Mutational analysis of a nanobody designed against a phage protein

The target was a phage protein, or possibly one domain of it: MLFMEQIKLSVCGADIVFEPNQTAYNKLINEMAMDNKVAPANNYLMRIVTPETKEALVDVLKRPGAALQLVSKVNDIYAPELEIEVKN

The starting nanobody, numbered sequentially like the target, was: QVQLQESGGGLVQAGGSLRLSCTTSGRTFGVTLLSWFRQAPGEEREFVGAILKINGRTYYADSVKGRFTISRDNAKNTFYLQMNSLKTEDTAVYYCAADRGSSSPSKEEGYAYWGQGTQVTVSS

Backbone model:
Amino acid sequence: MLFMEQIKLSVCGADIVFEPNQTAYNKLINEMAMDNKVAPANNYLMRIVTPETKEALVDVLKRPGAALQLVSKVNDIYAPELEIEVKN
Amino acid sequence: QVQLQESGGGLVQAGGSLRLSCTTSGRTFGVTLLSWFRQAPGEEREFVGAILKINGRTYYADSVKGRFTISRDNAKNTFYLQMNSLKTEDTAVYYCAADRGSSSPSKEEGYAYWGQGTQVTVSS
Repeated sequence: MLFMEQIKLSVCGADIVFEPNQTAYNKLINEMAMDNKVAPANNYLMRIVTPETKEALVDVLKRPGAALQLVSKVNDIYAPELEIEVKN
Repeated sequence: QVQLQESGGGLVQAGGSLRLSCTTSGRTFGVTLLSWFRQAPGEEREFVGAILKINGRTYYADSVKGRFTISRDNAKNTFYLQMNSLKTEDTAVYYCAADRGSSSPSKEEGYAYWGQGTQVTVSS
């Protein structure tokens, strides 16, 4: 069961397409720390962007704060909060 | 835009415990850190601790490490400060805060959104 979902975003007038995967996601989670956030975020986005929209991503990433905002939006779709209950 | 509201402050005896809550609402887009600060009269706001939204890692100021614990309940859009072994020096107004991708995570200048504050008073 290999299902690759595309996440298509319009960012500052440019179309950017991402294909997240568990390996890239787990690497992002493991690298992120209070004083090391931007570099892991940039690396993650570059790993999952489609080749066709990679240049558009590079241009957007020149903007301060873009990487963290994009990661947040991608993960709201790719890794939404689960509803978890404790049972007896 | 993120709105933050603290609750749970009060009067407690030294050695006691208290749990503060911070309810978040609005768009959390771009928020990476949820933090607690405190301010005693005539002092600057002091970093207490933070939780990193994406992976749940927690960080604490040396003065509270081992006594205070931060946690989240994502279903309630709330994060908490559990304060144990309280000392009179912990008396302060406690604020919750959220960043906007800040490079200064232990400084108040690194946070864009703030609650109104809740008073914690520790008596001997």

Binding was never measured, and all structures and outcomes described here are computed predictions.

The first mutant changed nanobody Leu33 to Tyr and Arg57 to Phe. Leu33, in CDR1, had rested against target Met34, and Arg57, in CDR2, had hydrogen-bonded to the backbone of target Asn30 and Met32. Predicted affinity was far lower than that of the starting design, which remained the current lead. No reliable pose emerged. Phenylalanine cannot supply arginine's hydrogen bonds, but either mutation could have been responsible.

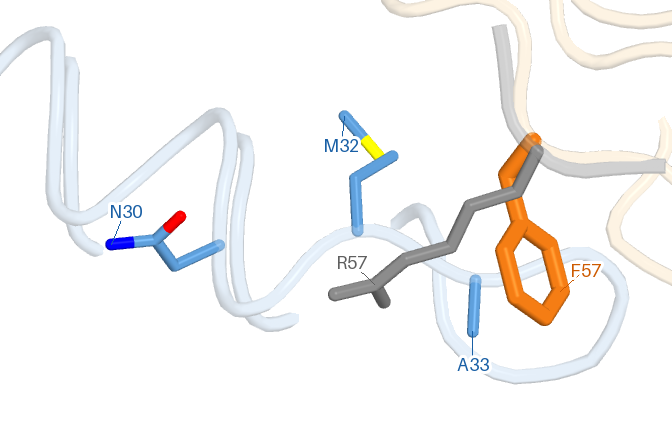
Arg57 to Phe, overlaid on the earlier pose, with the old side chain gray, the new one orange, and target Asn30, Met32 and Ala33 blue. Each close-up shows one of several predicted models, with close polar atoms joined by dashes; the discussion ignores those that don't recur across predictions.

The second mutant combined Phe29 to Thr, Gly30 to Leu and Leu33 to Ile in CDR1 with Tyr59 to Met in CDR2. Phe29 had contacted target Lys73, and Gly30 had grazed target Gln69 and Ser72. Leu33 and Tyr59 had lain against target Met34, with Tyr59 also bonding to its backbone. When these mutations were made, predicted binding stayed about level. Thr29 met target Gln69 and Ser72, and Leu30 met target Gly65 and Gln69, perhaps offsetting Met59's weak contact with target Met34. The mutations were not kept.

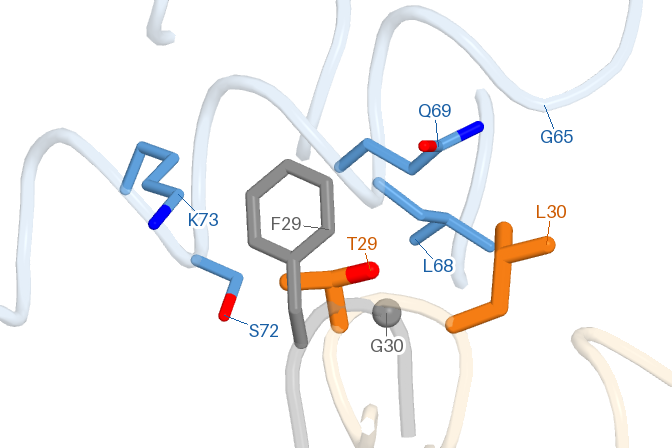
Phe29 to Thr and Gly30 to Leu beside target Gly65, Gln69, Ser72 and Lys73.

Next came Phe29 to Asp, Leu33 to Asn, Ile54 to Leu and Arg57 to His. Ile54, in CDR2, had sat against target Leu28, Ile29 and Met32, while the others had their starting contacts. Modelled binding was tentatively reduced. The complex could not be placed with confidence, though exchanging two hydrophobic contact residues for polar ones may have contributed.

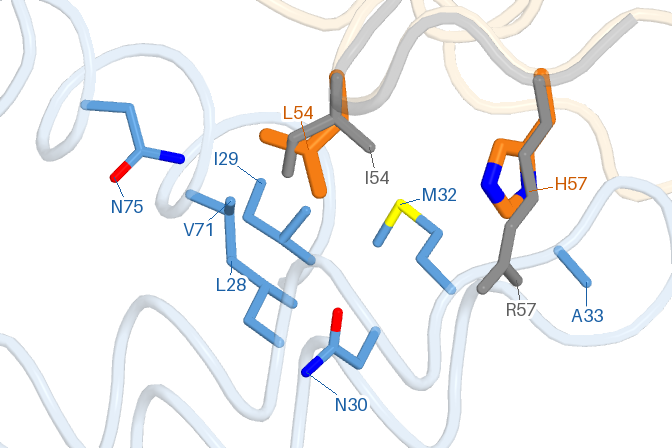
Ile54 to Leu and Arg57 to His near target Leu28, Ile29, Asn30 and Met32.

In CDR3, Gly101 to Leu was paired with Pro105 to Gly. Gly101 had brushed target Leu68, and Pro105 had contacted target Met34. Predicted binding improved, and this mutant became the current lead. Leu101 lay against target Leu68 and Gln69, and the Gly105 backbone hydrogen-bonded to target Asp35, although nanobody Thr32 lost its packing. Either the added hydrophobic surface or a backbone freed from proline's ring could explain the gain.

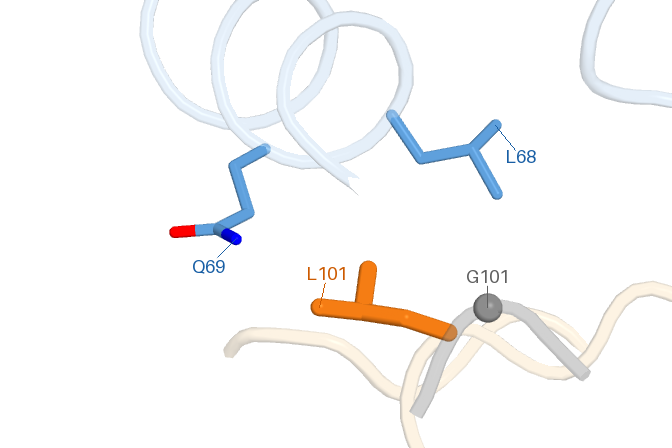
Gly101 to Leu beside target Leu68 and Gln69.

Thr32 to Tyr altered a CDR1 residue that now hydrogen-bonded to target Lys37. The mutant's computed affinity was far higher than that of the current lead, which it replaced. Tyr32 fitted against target Met32, Lys37 and Leu68 and bonded to the backbone of target Leu68 and Ser72. Its ring probably covered nonpolar surface beyond threonine's reach, with the hydroxyl anchoring it to the main chain.

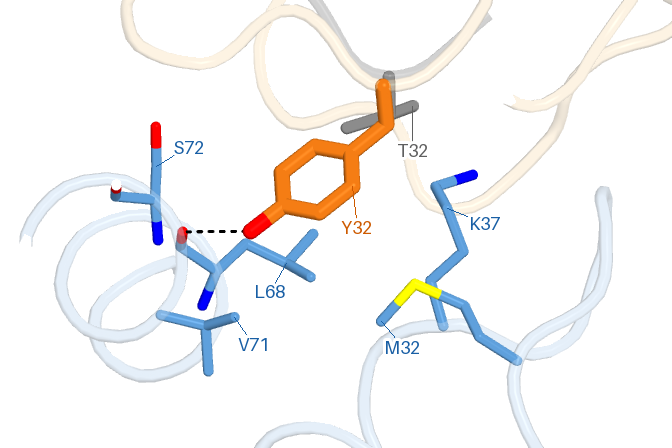
Thr32 to Tyr among target Met32, Lys37, Leu68, Val71 and Ser72.

Another mutant carried Phe29 to Trp, Tyr59 to Leu and, in CDR3, Ser102 to Gly and Ser104 to Ala. Phe29 had by now spanned target Gln69, Ser72 and Lys73, and Tyr59 had held target Met34. The Ser102 backbone had bonded to target Lys37, while Ser104 had skimmed target Met34, Asp35 and Lys37. With these mutations, predicted binding went down sharply. Without a dependable pose, the cause was unresolved, although leucine cannot form tyrosine's side-chain hydrogen bond.

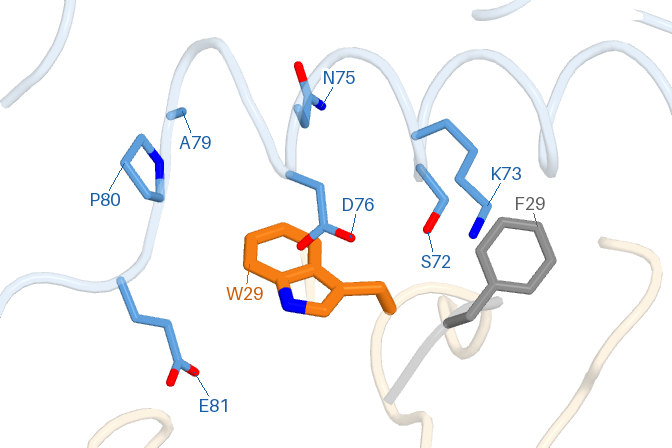
Phe29 to Trp near target Ser72, Lys73, Asp76 and Glu81.

Phe29 to Ser removed the ring lying across target Gln69, Ser72 and Lys73. Modelled binding was tentatively unchanged, and the current lead was retained. Ser29 made only glancing contact with target Ser72 and Asp76, suggesting that an aromatic ring added little on this polar patch.

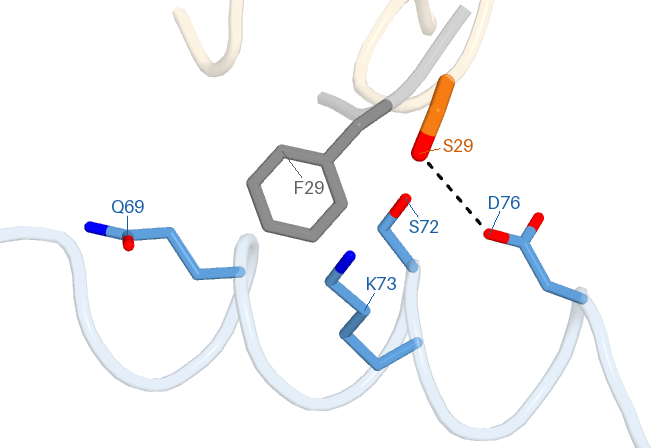
Phe29 to Ser beside target Gln69, Ser72, Lys73 and Asp76.

Phe29 to Asn replaced the same ring, together with Asp99 to Thr at a CDR3 position that had lightly touched target Lys37. Predicted binding worsened greatly, and no trustworthy pose was obtained. Since the ring had seemed dispensable, Asp99 may have supported the loop or complemented the lysine's charge, but the mutations were not separated.

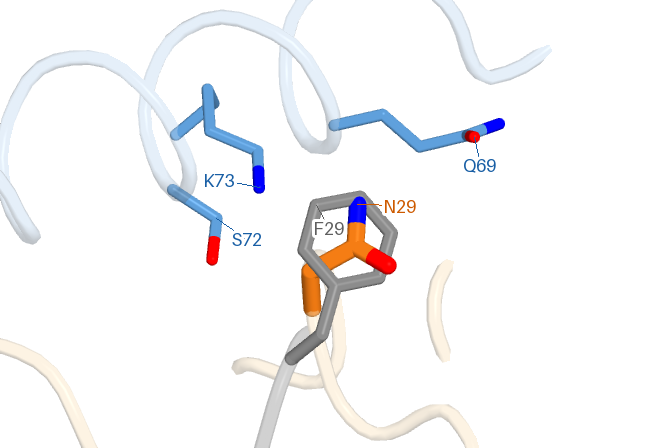
Phe29 to Asn beside target Gln69, Ser72 and Lys73.

Leu52 to Phe enlarged a CDR2 residue seated on target Met32 and Ala33. Computed affinity was far lower than that of the current lead. Phe52 kept both contacts and added target Lys37, so the contacts did not explain the loss. The rigid ring may have fitted poorly in a space suited to leucine.

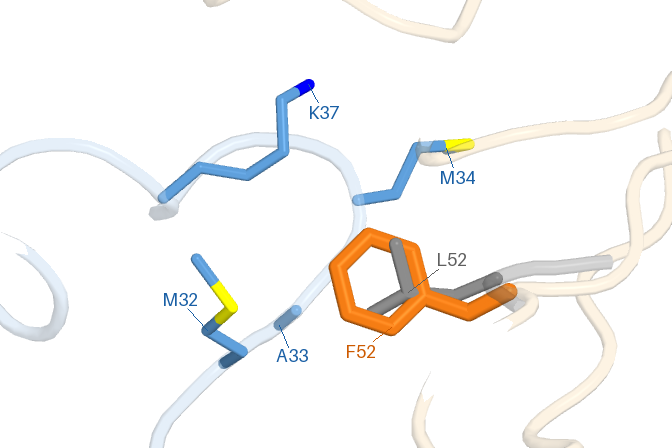
Leu52 to Phe beside target Met32, Ala33, Met34 and Lys37.

Tyr59 to Ala was combined with Ser106 to Thr in CDR3. Tyr59 had held target Met34, and Ser106 had grazed target Met34 and Asp35. When both were changed, predicted binding fell steeply. Both new residues contacted target Met34, but the hydrogen bond to its backbone disappeared, as did the bond from Gly105 to target Asp35. Those losses plausibly loosened the grip on this target loop.

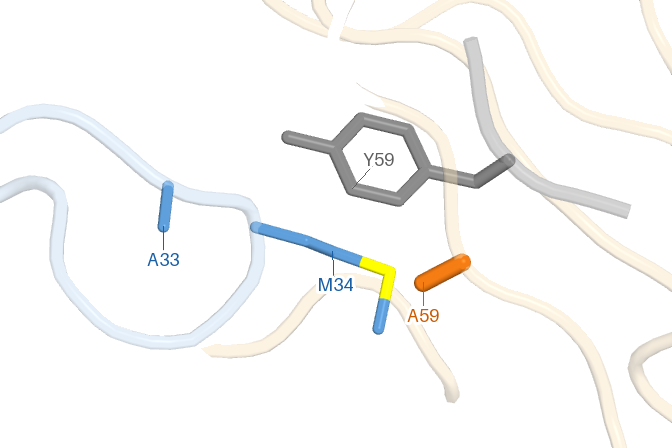
Tyr59 to Ala beside target Ala33 and Met34.

Ser106 to Arg changed only the serine at the edge of target Met34 and Asp35. Modelled binding was, tentatively, about the same, and the mutation was set aside. Arg106 leaned against target Met34 without forming a salt bridge to target Asp35, so the position apparently had room for a long side chain but gained little from it.

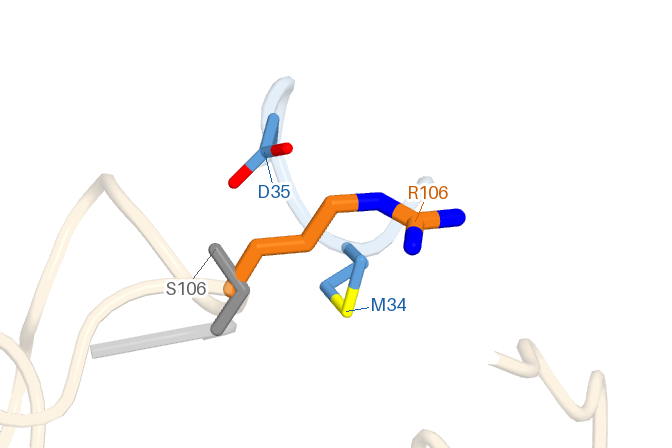
Ser106 to Arg beside target Met34 and Asp35.

Phe29 to Leu and Tyr32 to Thr removed two CDR1 rings, one on target Gln69, Ser72 and Lys73 and the other among target Met32, Lys37 and Leu68. Predicted binding worsened. Leu29 retained only target Lys73, Thr32 bonded only to target Lys37, and a salt bridge from nanobody framework Arg72 to target Glu81 was lost. Given its earlier effect alone, the missing tyrosine was the likelier cause.

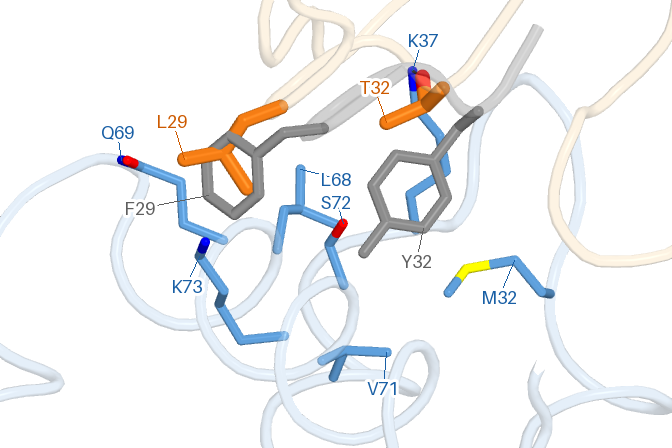
Tyr32 to Thr and Phe29 to Leu near target Met32, Lys37, Leu68, Ser72 and Lys73.

The next mutant comprised Phe29 to His, Ser102 to Asn, Ser104 to Gln and Ser106 to Met. Phe29 had covered the patch around target Ser72, Ser102 had bonded to target Lys37, and the other serines had brushed target Met34 and Asp35. Computed affinity was far below that of the current lead. His29 stayed on its patch and Met106 met target Met34, but Asn102 lost the backbone bond, and framework Phe47 and Arg72 lost their contacts. Three bulkier residues may have displaced CDR3.

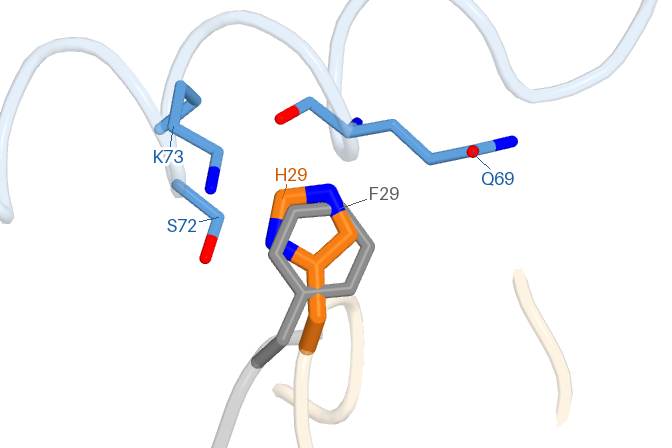
Phe29 to His beside target Gln69, Ser72 and Lys73.

Tyr32 to Phe, Leu33 to Ser, Arg57 to Leu and Leu101 to Tyr were made together. Tyr32 and Arg57 had bonded to the target backbone, Leu33 had contacted target Met34, and Leu101 had covered target Leu68 and Gln69. With this set, predicted binding dropped markedly. Phe32 and Tyr101 still packed and Ser33 bonded to target Lys37, but positions 32 and 57 of the nanobody lost their hydrogen bonds. That loss probably mattered, although no single mutation could be blamed.

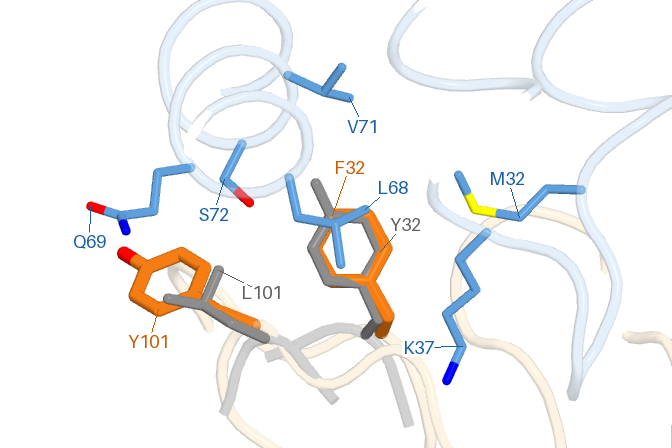
Tyr32 to Phe and Leu101 to Tyr near target Met32, Lys37, Leu68 and Gln69.

Tyr59 to Phe removed just the hydroxyl that bonded to the backbone of target Met34. Modelled binding was tentatively reduced. Phe59 lay against target Ala33 and Met34 without that bond, and Arg57 lost its bond to target Asn30. The ring alone thus appeared to be an incomplete substitute.

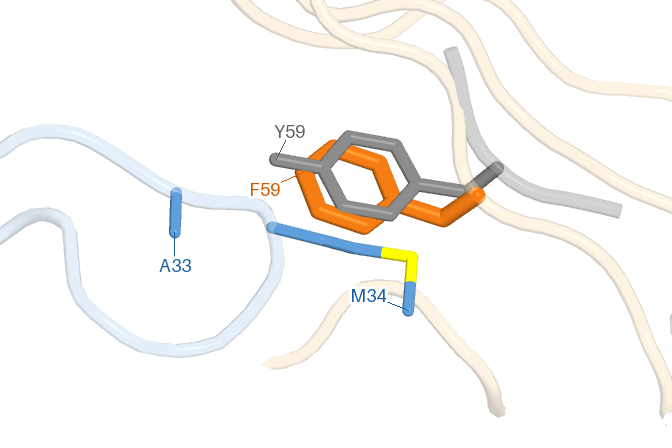
Tyr59 to Phe beside target Ala33 and Met34.

Tyr59 to Met and Gly105 to Lys altered residues that hydrogen-bonded to target Met34 and Asp35, respectively. Predicted binding worsened severely, leaving no reliable pose. Met59 had been tolerated in an earlier combination, so the loop may have needed glycine's flexibility, though the lost hydroxyl could also have contributed.

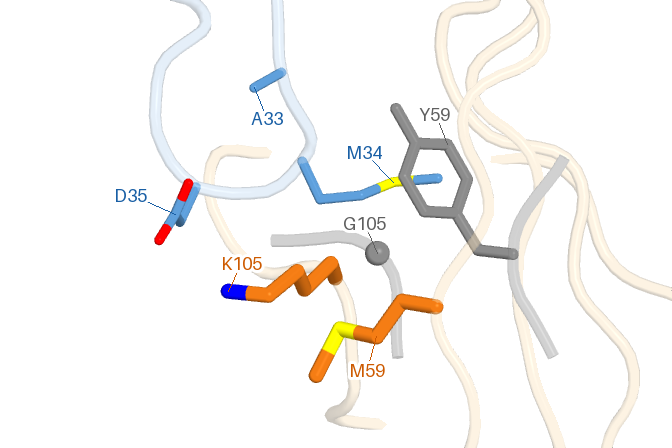
Gly105 to Lys and Tyr59 to Met near target Ala33, Met34 and Asp35.

Phe29 to Ser was then combined with Arg100 to Lys, Leu101 to Gly and Ser106 to Arg. Phe29 and Leu101 had covered the target surface from Leu68 to Lys73, Ser106 had grazed target Met34 and Asp35, and Arg100, in CDR3, had made no stable contact. Computed affinity was higher, making this mutant the current lead. Ser29 hydrogen-bonded to target Ser72 and Asp76, Arg106 rested on target Met34, Gly101 only brushed target Leu68, and Lys100 remained unengaged. The serine's bonds may have helped, but Ser29 and Arg106 had each been neutral alone, so the gain could not be assigned.

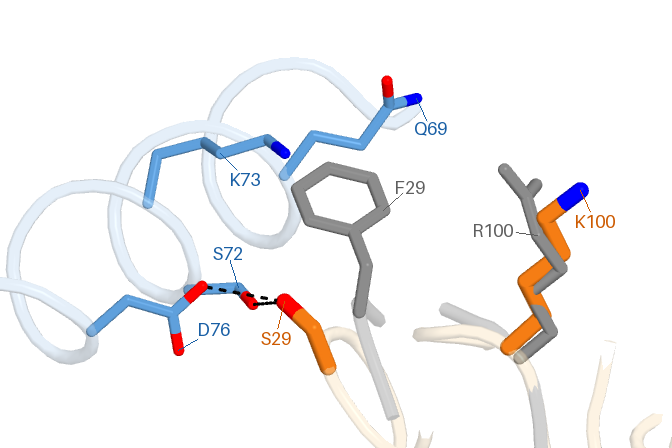
Phe29 to Ser and Arg100 to Lys, with target Gln69, Ser72, Lys73 and Asp76.

Gly56 to Ser changed a CDR2 residue with no persistent target contact. With this mutation, predicted binding stayed about level, and it was not adopted. Ser56 also found no steady partner, which probably explained the result.

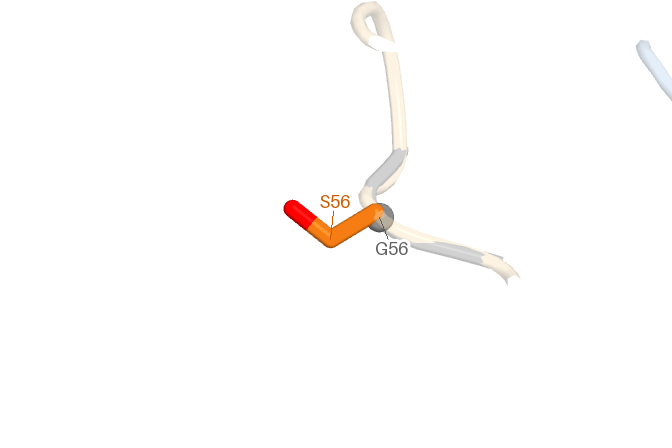
Gly56 to Ser, with no target residue near enough to show.

The best design, predicted to bind far better than the start, carried Phe29 to Ser, Thr32 to Tyr, Arg100 to Lys, Pro105 to Gly and Ser106 to Arg: QVQLQESGGGLVQAGGSLRLSCTTSGRTSGVYLLSWFRQAPGEEREFVGAILKINGRTYYADSVKGRFTISRDNAKNTFYLQMNSLKTEDTAVYYCAADKGSSSGRKEEGYAYWGQGTQVTVSS

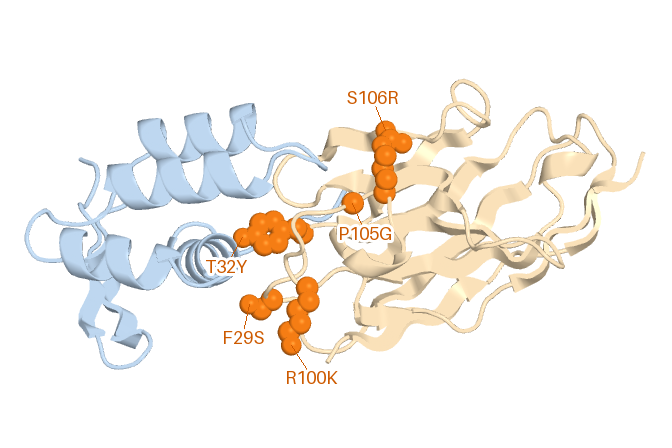
The final complex, with the target pale blue, the nanobody pale orange and side chains differing from the start as orange spheres.

Overall, the predictions favored a binder that surrounded target Met32 and Met34 with nonpolar surface while hydrogen-bonding to the target backbone. Tyrosine did both at nanobody positions 32 and 59, each supported by a single mutation. Nanobody Leu33, Phe47, Leu52 and Ile54 supplied further packing, and Asn55 and Arg57 bonded to the target main chain. The backbones of Ser102 and Gly105 engaged target Lys37 and Asp35, and Arg72 paired with target Glu81. A small polar residue sufficed at nanobody position 29, and position 101 did not require bulk. The predictions disfavored phenylalanine in place of Leu52 or Tyr59 and, less certainly because the mutations came in groups, replacing Arg57 or Asp99 or changing the small CDR3 residues at 102, 104 and 105.